Designing a minibinder against a Planctomycetota ferritin/DPS domain protein

The target is a ferritin/DPS protein domain-containing protein from Planctomycetota.

Target sequence: MEDVCELLNDLLVIENRSLPMYLASARPWSGPEGAAAQAELSKIAVDQRRIVDILGGLIVSRGGMVDMGEFPMEFTDLHDLSVSFVLPQIIRRQRSDIVNIQRIAEQLSSDVACRSIAEEALGSAKGHLELLEELASARTVA

Starting minibinder: MKLVYEFIFVFDADIKISDIFEEIEEFILELKEELGNLIEGNLKPTVYLEKDENGQPKYVFTIEYYDN

Every structure and binding outcome here is a computational prediction, and none comes from an assay.

Problem: If P45V were the only change to the starting binder, would predicted binding remain the same?

Solution: Yes, roughly. On the binder's second strand, valine rests against target M68 as proline does. Binder T46 picks up target M65, while binder L29 loses target F71. Exchanging these small nonpolar side chains seems to matter little, and the starting sequence remains the working design.

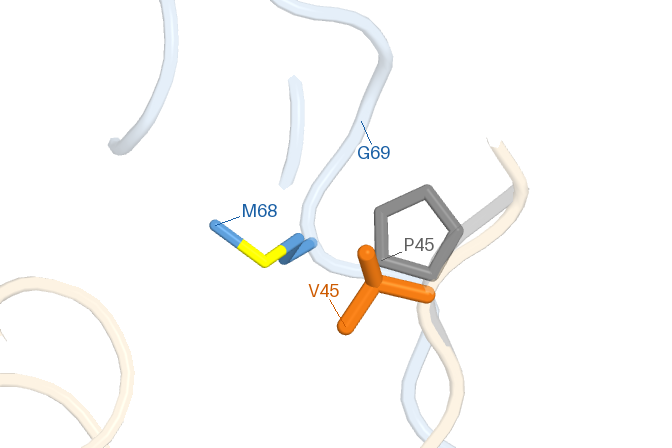
P45V near target M68 and G69, with the old side chain in gray, the new one in orange and target residues in blue. The close-ups each come from a single predicted structure, whose polar contacts are dashed; a bond that most other predictions lack is treated as absent in the text.

Problem: I only have budget for variants that improve predicted binding. Does F21Y qualify?

Solution: It doesn't; predicted binding goes down. F21, on the binder's first helix, nestles among target L12, N16, V52 and M68. With tyrosine, no reliable complex emerges. The added hydroxyl may be hard to accommodate in this mostly greasy patch.

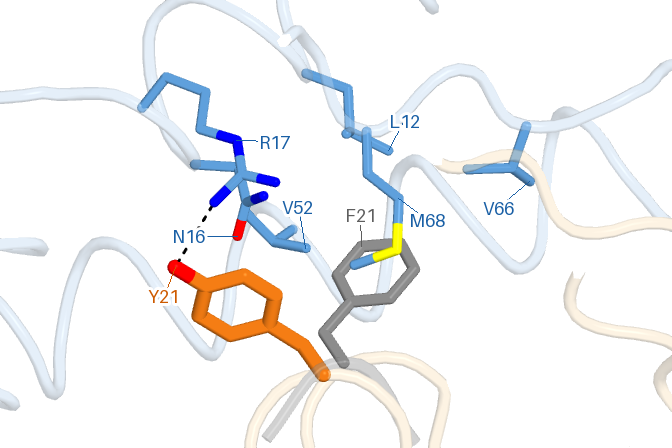
F21Y with target L12, N16, V52 and M68.

Problem: If the binder carried E22L, would its predicted binding get stronger?

Solution: No, it would stay about the same. Binder E22, also on the first helix, forms a salt bridge with target R49, whereas leucine finds no lasting partner. The bridge appears dispensable, perhaps because water competes for both charges. The substitution is not kept.

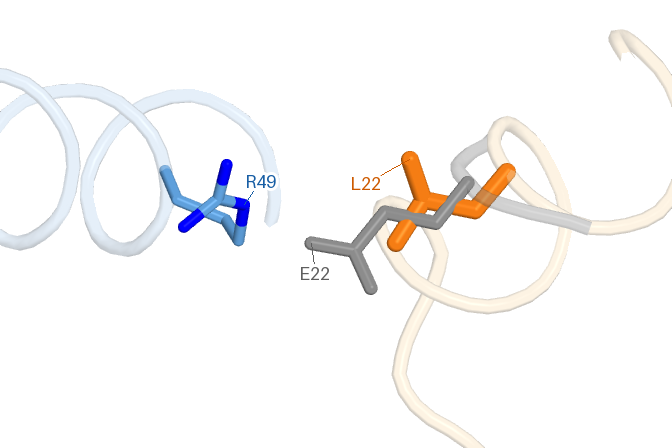
E22L beside target R49.

Problem: True or false: with D19E+E25D+P45G+Y48R, the binder is predicted to bind less well than the working design.

Solution: False; it is predicted to bind far better, and becomes the working design. Binder G45 makes a backbone hydrogen bond with target M68, extending the strand pairing between binder V47 and target V66. Proline has no amide hydrogen to donate and restricts the backbone, so glycine plausibly frees the strand to pair.

On the binder's helix, the shorter D25 keeps the salt bridge to target R17 and the contact with target F71, while E19 has no stable partner. On the strand, R48 lies against target M65 as tyrosine did. Binder S18 also gains target V52, and binder F21 loses target L12. Since the substitutions arrive together, none can claim the gain alone.

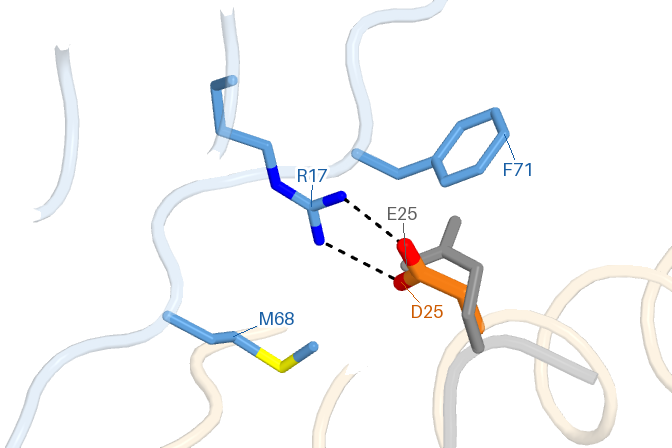
E25D with target R17, M68 and F71.

Problem: Is the I17Y+S18D+D25S+F61R variant predicted to be a poorer binder than the working design?

Solution: Yes, far poorer, with no dependable pose. In the working design, binder I17 lies over target G56 and V66, and binder S18 hydrogen-bonds to target D53. Tyrosine may crowd the first site, and aspartate would face a like charge at the second. Binder D25S also gives up the charge pairing with target R17, and F61R puts a charge beside target M68. Any of these could contribute.

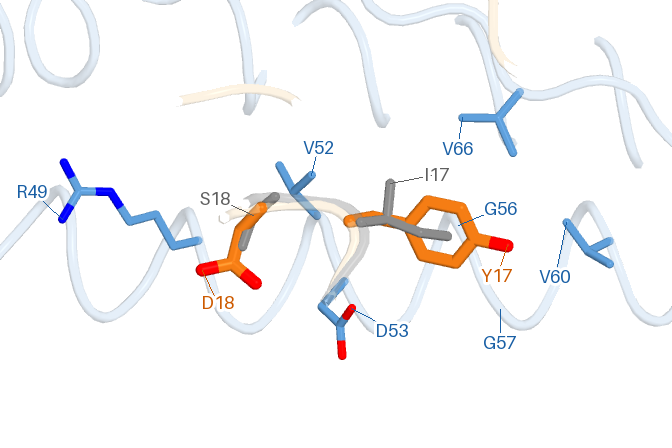
I17Y and S18D with target R49, V52, D53, G56 and V66.

Problem: Could you help me understand how Y59L affects the binder's recognition of the target?

Solution: Predicted recognition suffers. Y59, on the binder's third strand, leans on target V60, and leucine doesn't maintain that contact. The shorter side chain probably lacks the reach. We keep tyrosine.

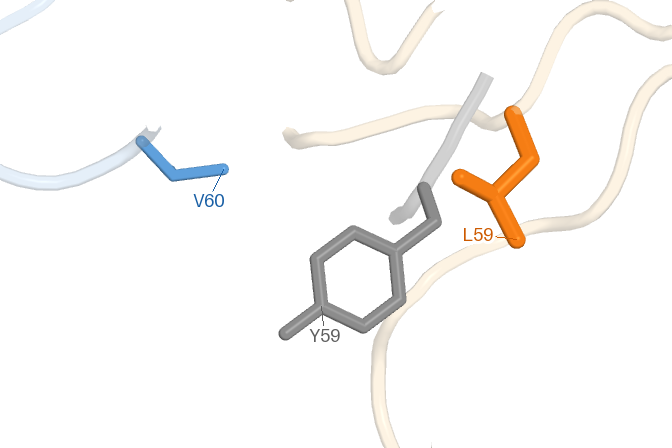
Y59L beside target V60.

Problem: If I15M+E23L+D25E+E40D were the only difference from the working design, would predicted binding remain the same?

Solution: No, it would decrease. Binder positions 15, 23 and 40 have no consistent target contact before or after, and E25 still engages target R17 and F71. Binder S18 slips away from target V52, but these contacts do little to explain the decline.

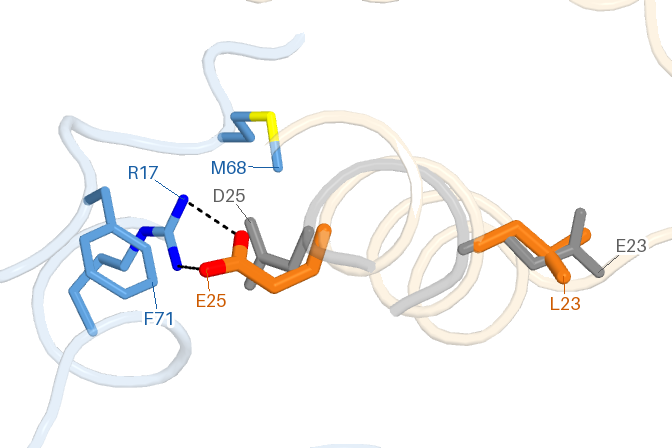
D25E and E23L with target R17, M68 and F71.

Problem: On my improvements-only budget, does K16H+I24Y+D25Y+Y59D make the cut?

Solution: It doesn't; predicted binding drops sharply, and no trustworthy complex forms. The original binder residues all touch the target: K16 at D53, I24 at M68, D25 at R17 and F71, and Y59 at V60. New tyrosines may overcrowd the helix face, and aspartate is a poor partner for valine, but the effects can't be separated.

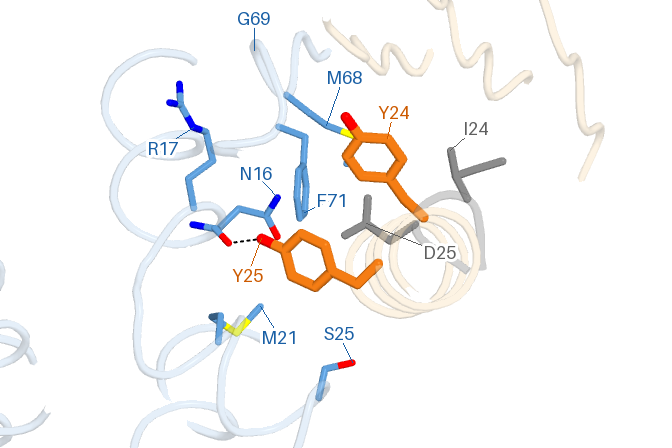
D25Y and I24Y with target N16, R17, M68 and F71.

Problem: Would K16V strengthen the binder's predicted hold on the target?

Solution: No, it would weaken it. In the loop before the binder's first helix, valine still touches target D53, as lysine does. However, binder I17 loses its backbone hydrogen bond to target D53, and binder S18 loses target V52. The branched side chain may shift the start of the helix, and lysine's positive charge probably suits the nearby acid better.

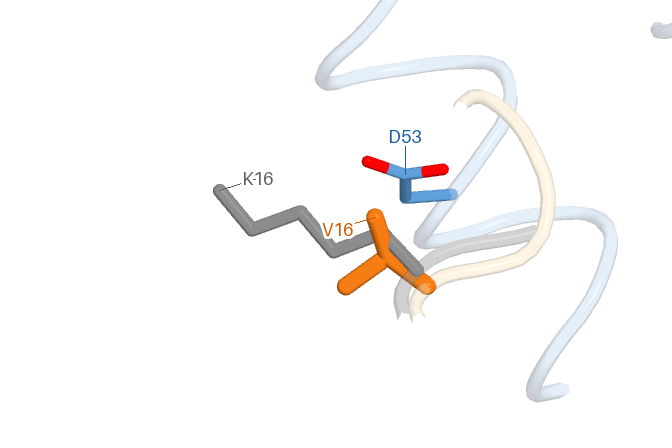
K16V beside target D53.

Problem: True or false: F9Y+F21L+E26K+Q56I leaves predicted binding below that of the working design.

Solution: False; it is predicted to bind about as well. Binder F21 touches target N16, V52, V66 and M68, while leucine retains only M68. The other substituted positions make no regular target contact in either form. A smaller nonpolar residue seems tolerable at binder position 21, at least in this company. The working design stays as it is.

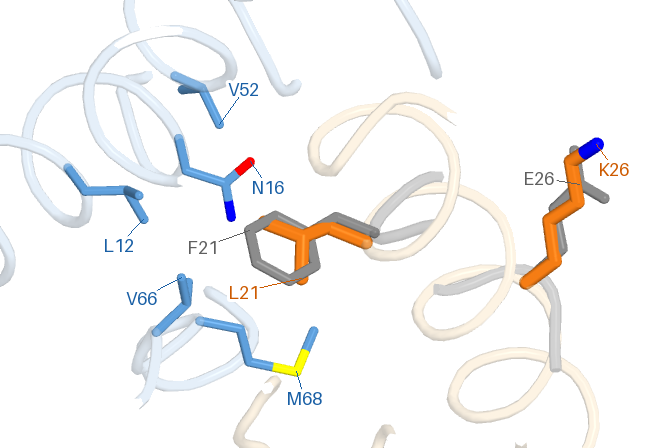
F21L and E26K with target N16, V52, V66 and M68.

Problem: Is the K32R variant expected to be a poorer binder?

Solution: No, it is predicted to be about equivalent. Farther along the binder's first helix, lysine and arginine both lie against target M73. Each offers a long stem with a charged tip, which likely makes them interchangeable here. K32 stays.

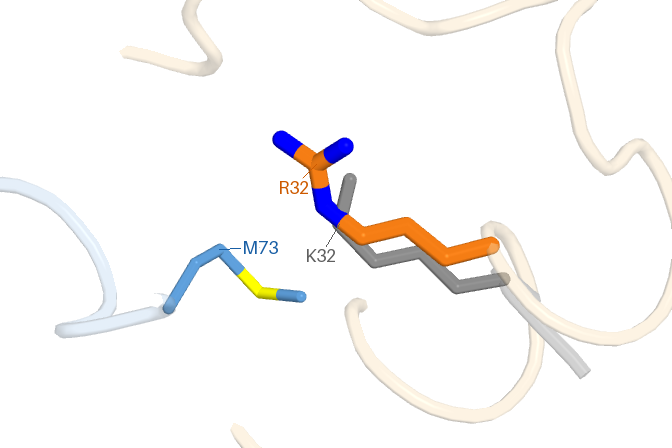
K32R beside target M73.

Problem: I wonder what K16R+E22K+D25N+F61W does to recognition of the target.

Solution: Predicted recognition suffers badly, and the binder has no convincing placement. The acids at binder positions 22 and 25, which pair with target R49 and R17, become positive and neutral respectively. Tryptophan adds bulk where binder F61 meets target M68, and arginine enlarges the binder's contact residue for target D53. Repulsion and crowding are both plausible, though neither is isolated.

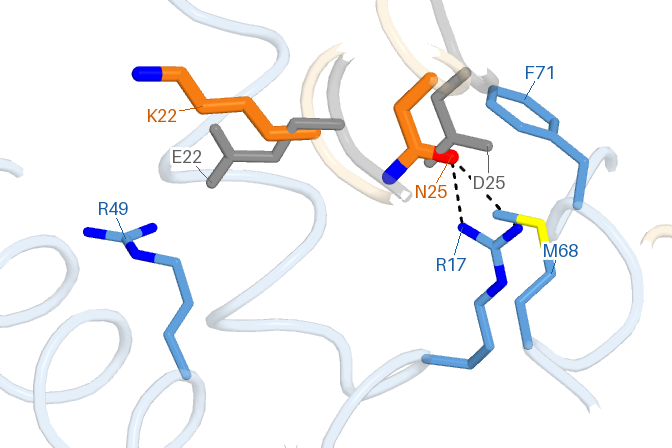
D25N and E22K with target R17, R49, M68 and F71.

Problem: With L29W+K32Y+V47Y+Y59F as the only difference, would predicted binding hold steady?

Solution: No, it would decrease greatly. Binder Y47 still touches target V66 but loses valine's backbone hydrogen bond to it. Binder Y32 and F59 let go of target M73 and V60 respectively, while W29 stays on target F71. Binder F21 regains target L12, and binder S18 loses target V52. Disturbed strand pairing is one likely contributor among several.

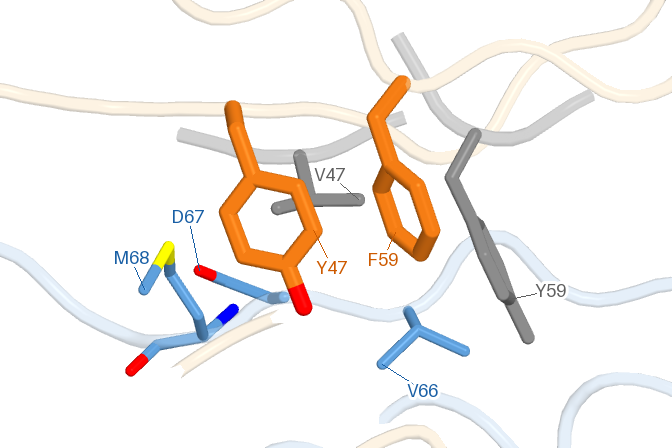
V47Y and Y59F with target V66, D67 and M68, the old binder laid onto the new pose.

Problem: If I can only afford variants predicted to bind better, does K16E+E22I+L49G+F61R qualify?

Solution: It doesn't; predicted binding falls steeply, leaving no credible pose. Binder E16 would bring an acid next to target D53, and I22 cannot form the bridge to target R49. On the binder's strands, L49G removes a side chain that covers target V60, and F61R replaces a ring against target M68 with a charge. The blame may be shared.

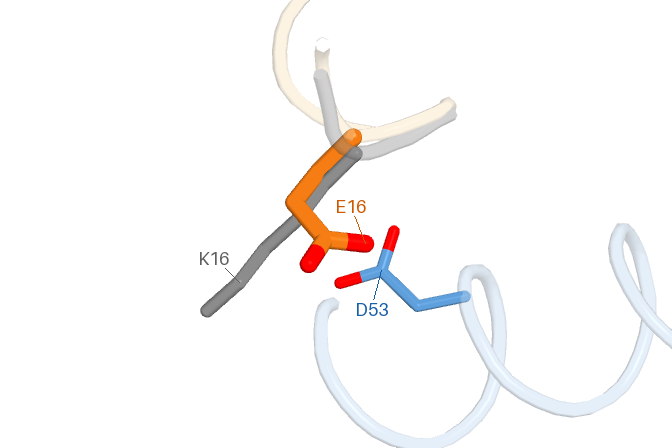
K16E beside target D53.

Problem: If the binder carried I17M+S18E+F21I+T46P, would we expect stronger binding?

Solution: No, we would expect much weaker binding, and the pose is unresolved. Glutamate replaces binder S18, a hydrogen-bond partner of target D53, with a like charge. The substitutions at binder I17 and F21 reshape the packing around target V66. Binder T46 only grazes the target, but proline there could distort the pairing strand. No single cause is established.

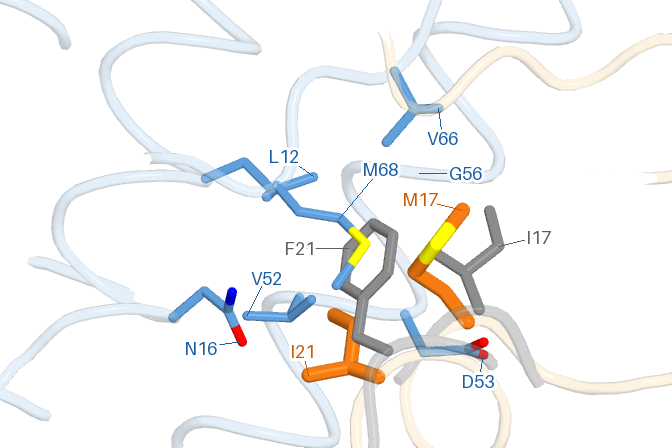
I17M and F21I with target V52, D53, G56, V66 and M68.

Problem: True or false: with E22A, the binder is predicted to fall behind the working design.

Solution: False; predicted binding is about level. Alanine gives up both the packing and the salt bridge that binder E22 makes with target R49. Together with the E22L step, this suggests the pairing adds little. With nothing gained, E22 stays.

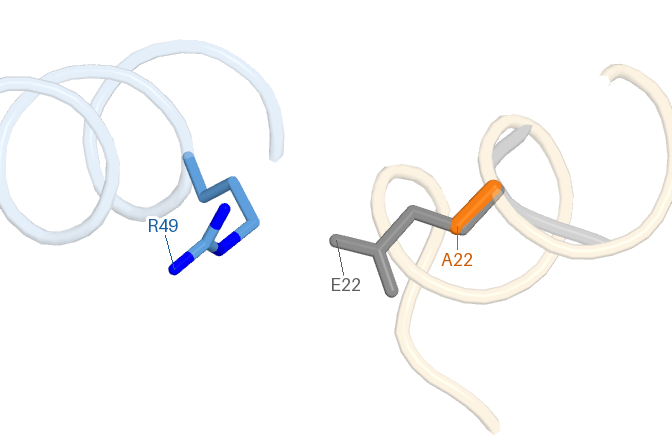
E22A beside target R49.

Problem: Does I24G make for a poorer binder in the predictions?

Solution: No, it is predicted to be a far better one, and it becomes the working design. I24, on the binder's first helix, presses against target M68, whereas glycine hardly reaches it. Binder I28, a turn farther along, now meets that methionine, and binder F21 loses target N16. Glycine usually destabilizes helices, but here removing bulk may let the helix settle better around target M68.

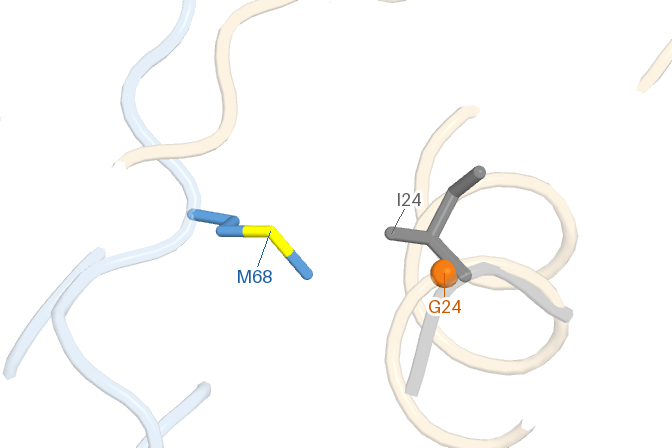
I24G beside target M68.

Problem: Can you help me understand what F21P does to recognition of the target?

Solution: Predicted recognition suffers greatly. At binder position 21, proline keeps target M68 but loses V52 and V66. Binder I28 leaves target M68, binder V47 stops packing against target V66, and the bridge from binder E22 to target R49 breaks. New contacts, from binder I17 and V47 to target M68 and from binder L43's backbone to target F71, don't compensate. Proline probably distorts the helix and shifts the interface, so F21 stays.

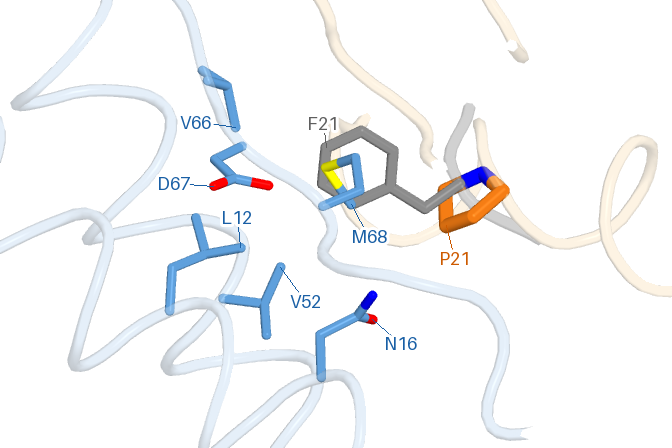
F21P with target V52, V66, D67 and M68.

The best design overall carries D19E+I24G+E25D+P45G+Y48R. It is predicted to bind far better than the starting binder, with a confidently modelled interface.

Final sequence: MKLVYEFIFVFDADIKISEIFEEGDEFILELKEELGNLIEGNLKGTVRLEKDENGQPKYVFTIEYYDN

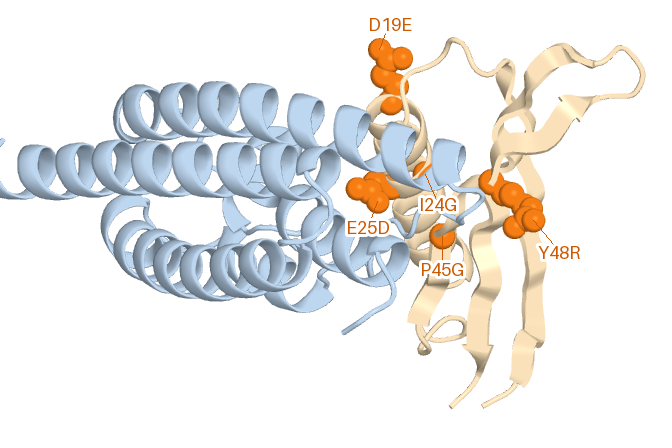
The final complex, with the target in pale blue, the binder in pale orange and side chains that differ from the start as orange spheres.

So what does this target want? The predictions favor a binder strand that pairs with the target's loop, backbone to backbone, through binder G45 to target M68 and binder V47 to target V66. They also favor nonpolar packing around target M68, supplied by binder F21, I28 and F61, with room left by glycine at position 24. Binder I17 covers target G56 and V66, binder L49 and Y59 cover target V60, and binder L29 meets target F71.

Among polar contacts, the favored designs keep binder K16 and the small hydrogen-bonding S18 at target D53, and an acid at binder position 25 facing target R17, though positions 18 and 25 are never tested alone. Binder position 22 tolerates leucine or alanine, and position 32 accepts lysine or arginine against target M73.

The predictions argue against tyrosine or proline at binder position 21, valine at 16 and leucine at 59. More tentatively, since the evidence comes from combined substitutions, they disfavor acids facing target D53, a charge at binder position 61, and bulky rings at binder positions 24 and 47.